Nanobody mutations at the interface with an SseB N-terminal domain-containing protein

The target was an SseB protein N-terminal domain-containing protein from Acetobacteraceae.

Target sequence, possibly a single domain: MLEPFELADIKAGLRDGGKILGVFIVARPDSDEGPVFVVYFRADWTQSRTFRILSRFRTEGVRTYKNLGSLYKTIRSIGYDGRITIYPSGDNALHTFVGVLPEDLGDHPADMVTSEGDKE

Starting nanobody, numbered sequentially along the chain: EVQLVESGGGVVQPGGSLRLSCAASGFTISDYNVYWYRQAAGIERELIASIARIGFTEYVKSVKGRFTISRDNSENTMYLQMNSLRAEDTGLYYCATTRNTENPDDDEEHWGQGTLVTVSS

In silico complex, binder last:
């Protein structure tokens, strides 16, 4: 069971001496104004190879951004200085990561034996 | 060389308790994330409890409130206290440690051999 990150969780982990090890962004389609963006973080205190999506404070909703500049500033303000990759939704490379939500993987994972793991 | 050795498994009646131990050698457990997994016959190995390098703990719903993961850095040993045991807790219990790196392909991962827990009336 993979829990989303809130910013407070990330800040607490950093304060306790943890590090963010990886970041990627997924561009989700939106109707008229271009994509919206979500961000996934991997940390040195989470399960091996596992990314967690950023969520809103005290809600179950995923945090979305319309402005990449704002998202970039947020990522850098946390202190992550590494590469940031932006993937279109459904990009095959996303299947190599653990923790990516089904809606970011497209329809191909549903045809593979992921139906049992993804329905939790 | 790096070793993880589990102990403390055995046969216990429902409602009983066991404490599993996992002794580490060749590395310092306080630098690693620590996990307990279990595997019942015919079922995939499942993560049940973890304690992060930085102290954060997580449990799956089926064991939360009954199991407690801990570590003793001075003994380089981690533990799983299992209370209120049920028949469904029967299985082979593994400890594992990881050190996550910038490149996930380079993550360190170490596993014990497993200790058997049987809960039967």
């Amino acid at each position: 069971m993979l829990e989303p990150f809130e910013l407070a969780d990330i800040k607490a982990g950093l304060r306790d001496g943890g590090k963010i090890l990886g970041v990627f962004i997924v561009a989700r389609p939106d109707s008229d104004e271009g994509p919206v963006f979500v961000v996934y973080f991997r940390a040195d205190w989470t399960q091996s190879r596992t990314f967690r999506i950023l969520s809103r404070f005290r809600t179950e909703g995923v945090r979305t951004y319309k402005n990449l500049g704002s998202l970039y500033k947020t990522i850098r303000s946390i202190g992550y200085d590494g590469r940031i990759t932006i993937y279109p939704s459904g990009d095959n490379a996303l299947h190599t990561f653990v923790g990516v939500l089904p809606e970011d993987l497209g329809d191909h994972p549903a045809d593979m034996v992921t139906s049992e793991g993804d329905k939790e | 060389e790096v070793q993880l050795v589990e102990s403390g498994g055995g046969v216990v009646q429902p409602g009983g308790s066991l404490r599993l131990s996992c002794a580490a050698s060749g590395f310092t457990i306080s630098d690693y994330n620590v996990y307990w997994y279990r595997q019942a016959a015919g079922i995939e190995r499942e993560l049940i409890a973890s304690i992060a390098r930085i102290g954060f703990t997580e449990y799956v719903k089926s064991v939360k409130g009954r199991f407690t993961i801990s570590r003793d850095n001075s003994e380089n040993t981690m533990y799983l206290q299992m209370n209120s045991l049920r028949a469904e807790d029967t299985g082979l219990y593994y400890c594992a440690t990881t050190r996550n790196t910038e490149n996930p392909d380079d993550d360190e991962e170490h596993w014990g051999q497993g200790t058997l827990v049987t809960v039967s009336s």

All structures, and all judgments that a mutation strengthened, weakened or preserved binding, were computed rather than measured.

Trial 1 made N33G in the binder's CDR1, where the asparagine hydrogen-bonded to the backbone of target D44 and rested against target W45. The mutation was computed to be unfavorable. No reliable complex was predicted, probably because glycine has no side chain to supply either contact.

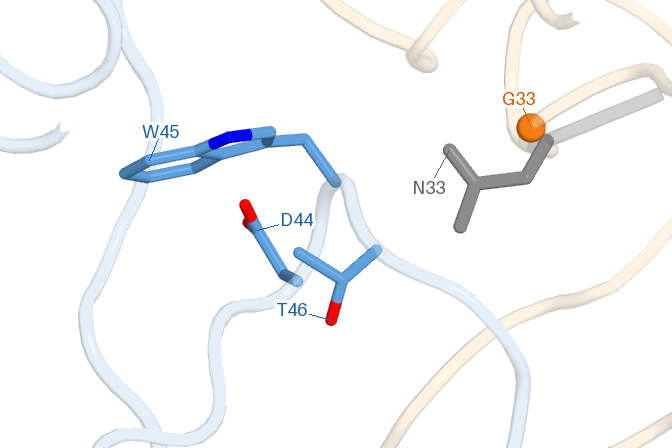
N33G, with the old side chain in gray, the new residue in orange and target D44, W45 and T46 in blue. In every panel, a dashed line is a polar contact in that particular model; a bond that most other predictions lack is treated as absent in the text.

Trial 2 changed the same asparagine with N33D and added E58P in CDR2, where the glutamate formed a salt bridge with target R52. Against the starting design, the pair was computed to be unfavorable, and its placement was uncertain. Aspartate cannot donate asparagine's hydrogen bond and proline cannot form a salt bridge, so either could have contributed.

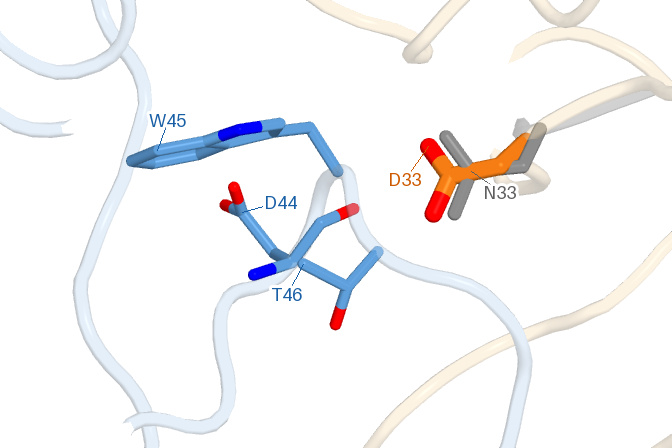
N33D near target D44, W45 and T46.

Trial 3 introduced N100S in CDR3. This asparagine hydrogen-bonded to the target backbone at A43 and T46 and lay against target D44. The computed effect was unfavorable, with no dependable binding mode. Serine may have been too short to span those backbone groups.

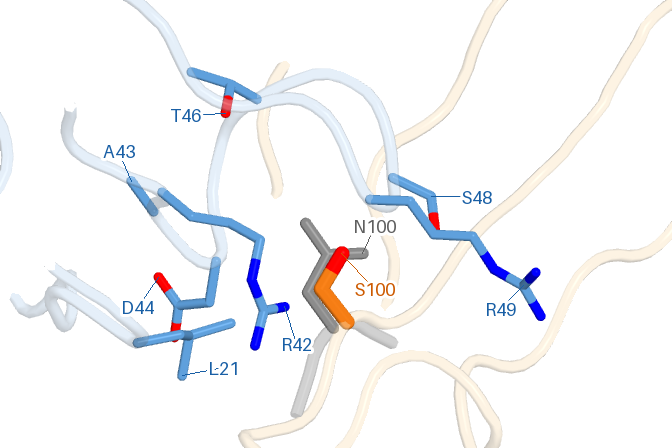
N100S among target residues including A43, D44 and T46.

Trial 4 lengthened the same backbone-binding side chain with N100Q. This too was computed to be unfavorable, and the binder could not be placed reliably. Since glutamine retains the amide, the site likely depended on holding that group at a particular distance.

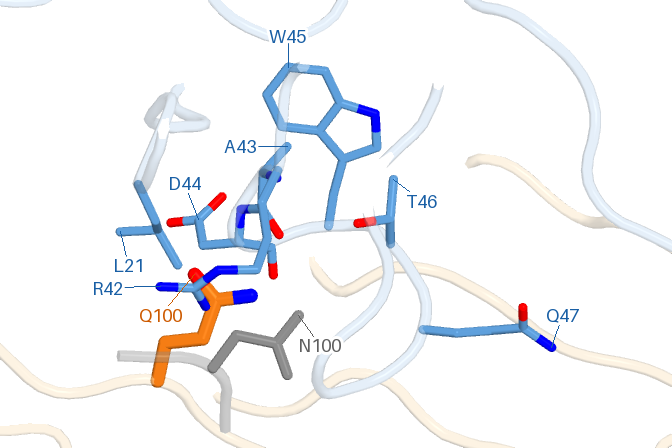
N100Q laid onto the earlier design's pose, near target A43, D44 and T46.

Trial 5 made R53Q in CDR2, replacing an arginine that formed a salt bridge with target D44. The computed result was unfavorable and left the interface unresolved. Glutamine presumably gave up the charge pairing without offering enough contact in return.

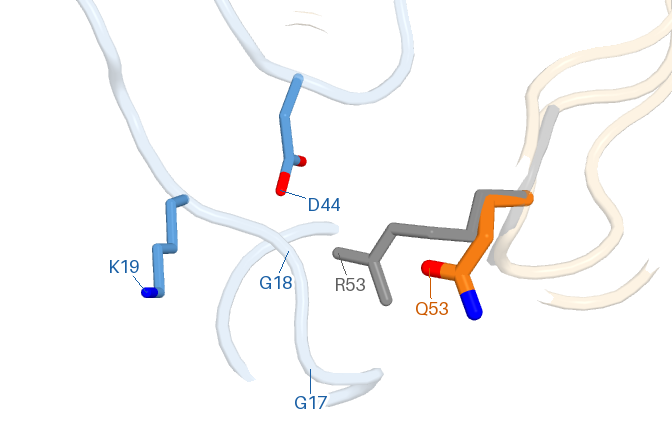
R53Q superimposed on the earlier design's pose, with target G17, G18, K19 and D44.

Trial 6 tested P104E in CDR3. The proline sat against target R42 and R49, and its backbone hydrogen-bonded to the latter. Glutamate was computed to be unfavorable and gave no trustworthy complex. Although an acid might seem suited to arginine neighbors, the ring's packing or its restraint on the loop may have mattered more.

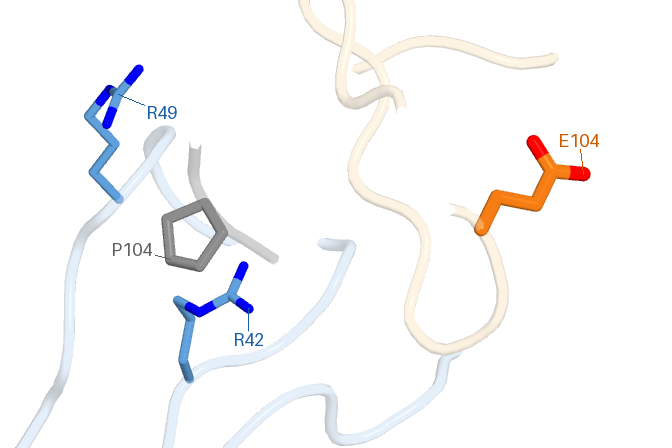
P104E laid onto the earlier design's pose, beside target R42 and R49.

Trial 7 replaced that proline with a neutral polar residue, P104N. Again the mutation was computed to be unfavorable, with no clear docking arrangement. This suggested a cost to losing proline regardless of charge. The starting design remained the baseline.

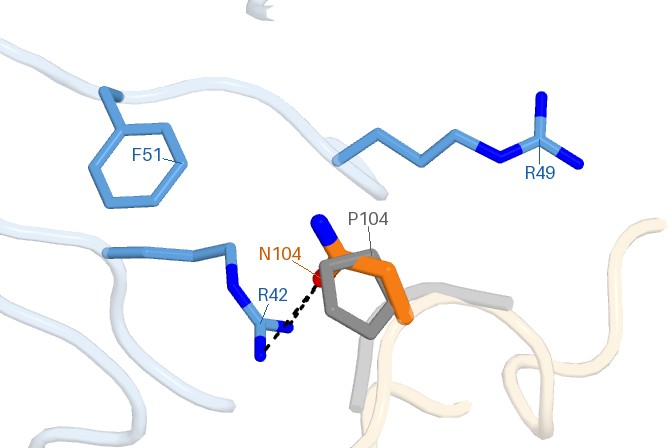
P104N with target R42, R49 and F51.

Trial 8 made D105T in CDR3, where the aspartate formed a salt bridge with target R49. It was computed to be strongly favorable and became the baseline. The threonine made little contact with that arginine, while binder D107 now packed against it. Removing a charge from this acidic loop may have let its neighbors settle more closely onto the target.

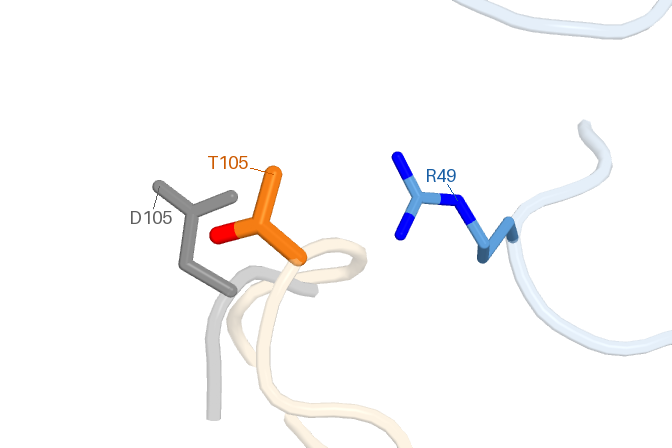
D105T beside target R49.

Trial 9 combined P104Y and E109D in CDR3. In the new baseline, the proline lay against target R42 and R49, and the glutamate touched and hydrogen-bonded to target S48. The combination was computed to be unfavorable. The tyrosine kept the arginine contacts and reached target F97, while the aspartate kept the hydrogen bond and formed a salt bridge with target R49. Binder Y35 also gained a hydrogen bond to the backbone of target S48. These added contacts did not explain the result, and neither mutation could be singled out.

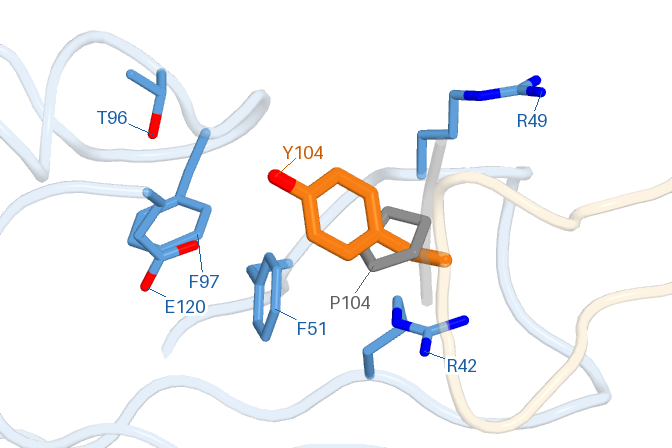
P104Y among target residues including R42, R49 and F97.

Trial 10 paired A52S in CDR2 with T98P in CDR3. The alanine had rested on target W45 and the threonine on target S48. Together the mutations were computed to be strongly unfavorable, and no credible complex emerged. A hydroxyl may have suited the tryptophan contact poorly, or proline may have distorted the base of CDR3.

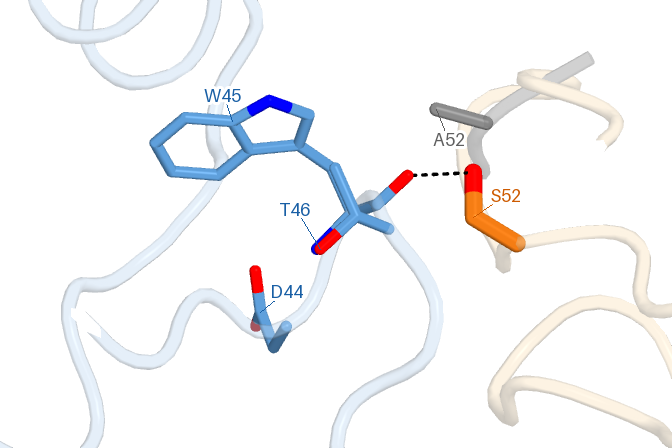
A52S near target D44, W45 and T46.

Trial 11 tested N33D alone, at the asparagine that bonded to the backbone of target D44 and touched target W45. Its computed effect was strongly unfavorable, leaving the binder without a reliable position. Aspartate has nearly the same shape, so the likely causes were the lost hydrogen-bond donor and a negative charge close to target D44.

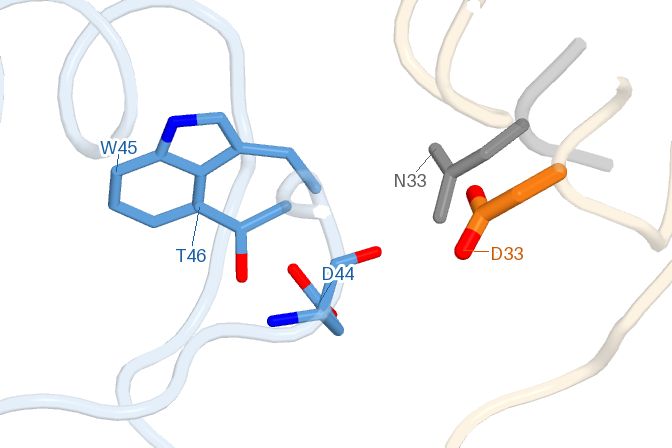
N33D with target D44, W45 and T46.

Trial 12 made D107Y in CDR3. The aspartate formed a salt bridge with target R42, hydrogen-bonded to target S48 and the backbone of target R49, and packed against that same R49. Tyrosine was computed to be strongly unfavorable, and its contacts could not be established. A bulky neutral ring probably could not reproduce this compact polar network.

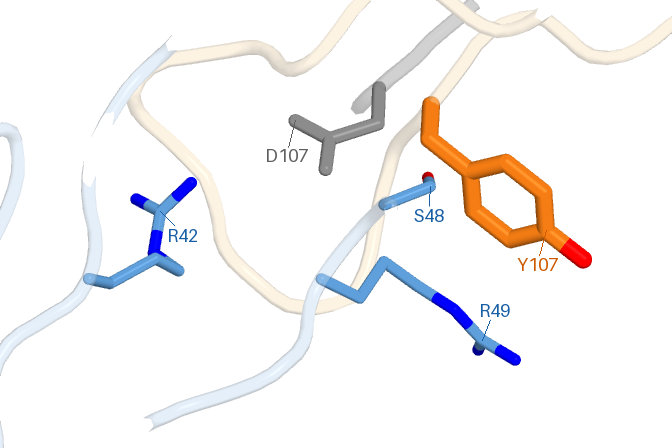
D107Y with target R42, S48 and R49.

Trial 13 combined R53Y in CDR2 with E102Y in CDR3. The arginine paired with target D44 and hydrogen-bonded to the backbone of target G17, while the glutamate's backbone bonded to target R42. The pair was computed to be favorable, and both mutations joined D105T in the baseline. Binder Y53 hydrogen-bonded to target D44 and packed against it and target W45. Binder Y102 kept the backbone bond and added contact with target L21. The rings plausibly added packing while preserving polar contacts, though their separate contributions were unknown.

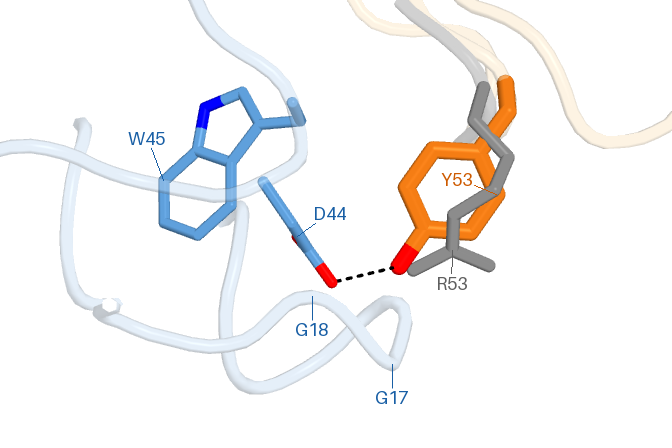
R53Y with target G17, G18, D44 and W45.

Trial 14 made Y59K in CDR2, where the tyrosine only grazed target L2 and E3. The mutation was computed to be roughly neutral and was not carried forward. Lysine made similarly faint contact with target M1 and L2, suggesting that this position contributed little.

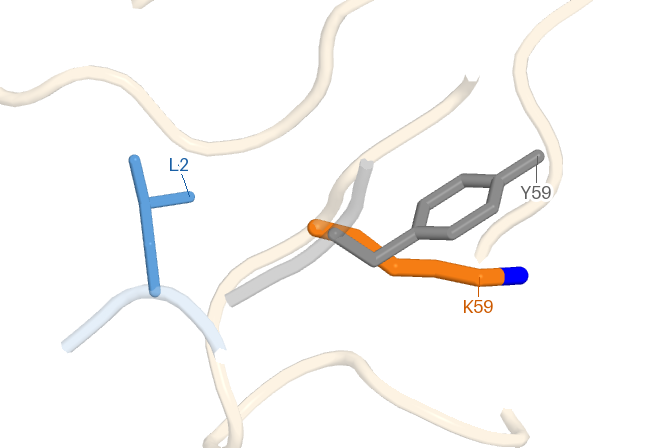
Y59K beside target L2.

Trial 15 combined N33I and D107Q, changing the asparagine that contacted target D44 and W45 and the aspartate that engaged target R42, S48 and R49. The computed outcome was strongly unfavorable, with no convincing bound arrangement. Isoleucine removed a hydrogen-bonding group and glutamine removed a charge, and either loss could have been responsible.

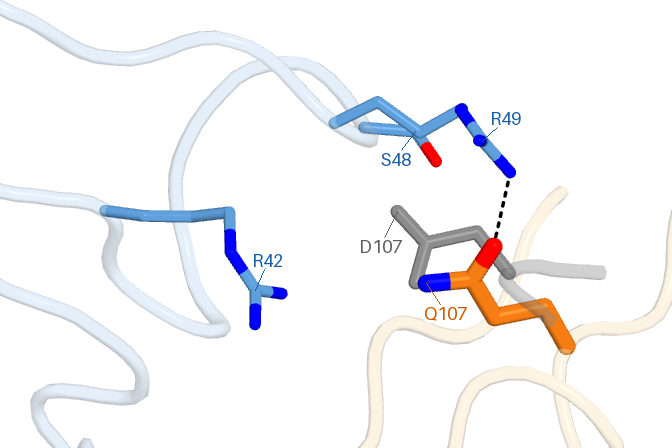
D107Q with target R42, S48 and R49.

Trial 16 made A52W, enlarging the CDR2 alanine that sat against target W45. This was computed to be unfavorable. The new tryptophan touched target W45, T46 and Q47, but binder Y35 lost its hydrogen bond to the backbone of target T46, and binder I54 lost contact with target G18. The large ring likely gained its contacts by displacing those of its neighbors.

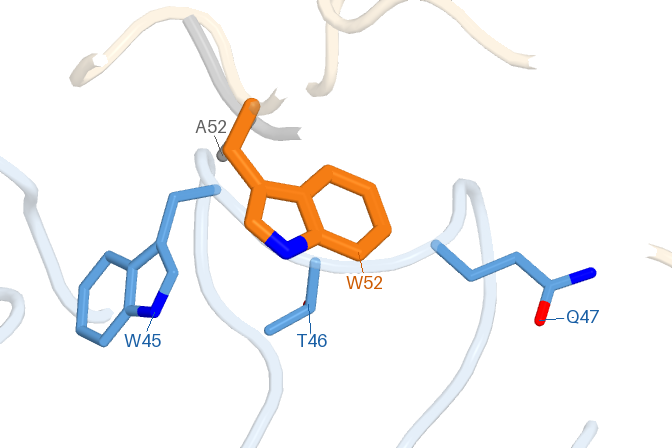
A52W near target W45, T46 and Q47.

Trial 17 made T98S in CDR3, where the threonine packed against target S48. Serine was computed to be favorable and was kept. It only brushed that target residue, so direct contacts did not explain the gain, although removing a methyl group may have eased the fit of the loop.

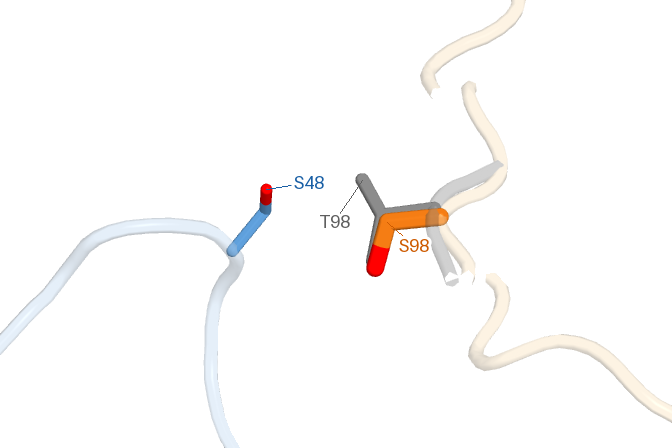
T98S beside target S48.

The best design overall carried R53Y, T98S, E102Y and D105T, a combination computed to be strongly favorable relative to the start.

Final nanobody sequence: EVQLVESGGGVVQPGGSLRLSCAASGFTISDYNVYWYRQAAGIERELIASIAYIGFTEYVKSVKGRFTISRDNSENTMYLQMNSLRAEDTGLYYCATSRNTYNPTDDEEHWGQGTLVTVSS

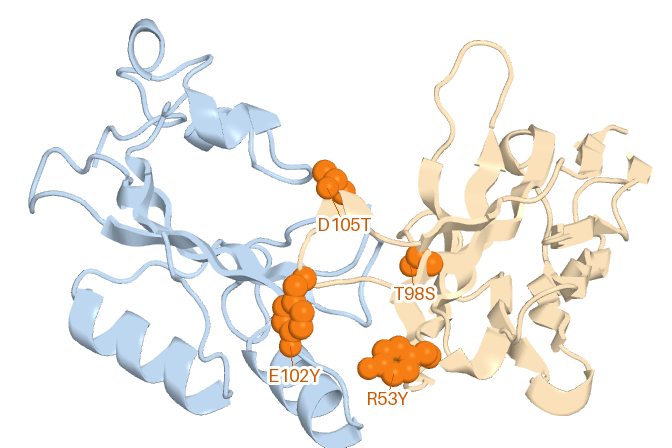
The whole final complex, with the target in pale blue, the binder in pale orange and side chains that differ from the start as orange spheres.

The predictions favored a binder that followed the target segment from R42 to R49 with closely fitted hydrogen bonds. Asparagines at binder positions 33 and 100 engaged its backbone, aspartate at 107 linked target R42, S48 and R49, and proline at 104 lay against the arginines. Binder Y35, Y37 and E109 added polar contacts to this segment, and binder E58 paired with target R52, though none of these was varied alone.

Around target W45, the predictions favored a small alanine at binder position 52, accompanied by the hydrophobic binder residues I54 and F56. They also favored tyrosines at binder positions 53 and 102 as a pair, serine over threonine at 98, and neutral threonine over aspartate at 105, even at the cost of a salt bridge. The binder changes they argued against were removing or charging the amide at 33, shortening or lengthening the side chain at 100, placing glutamine at 53, replacing the proline at 104, and putting a large aromatic ring at 52 or 107.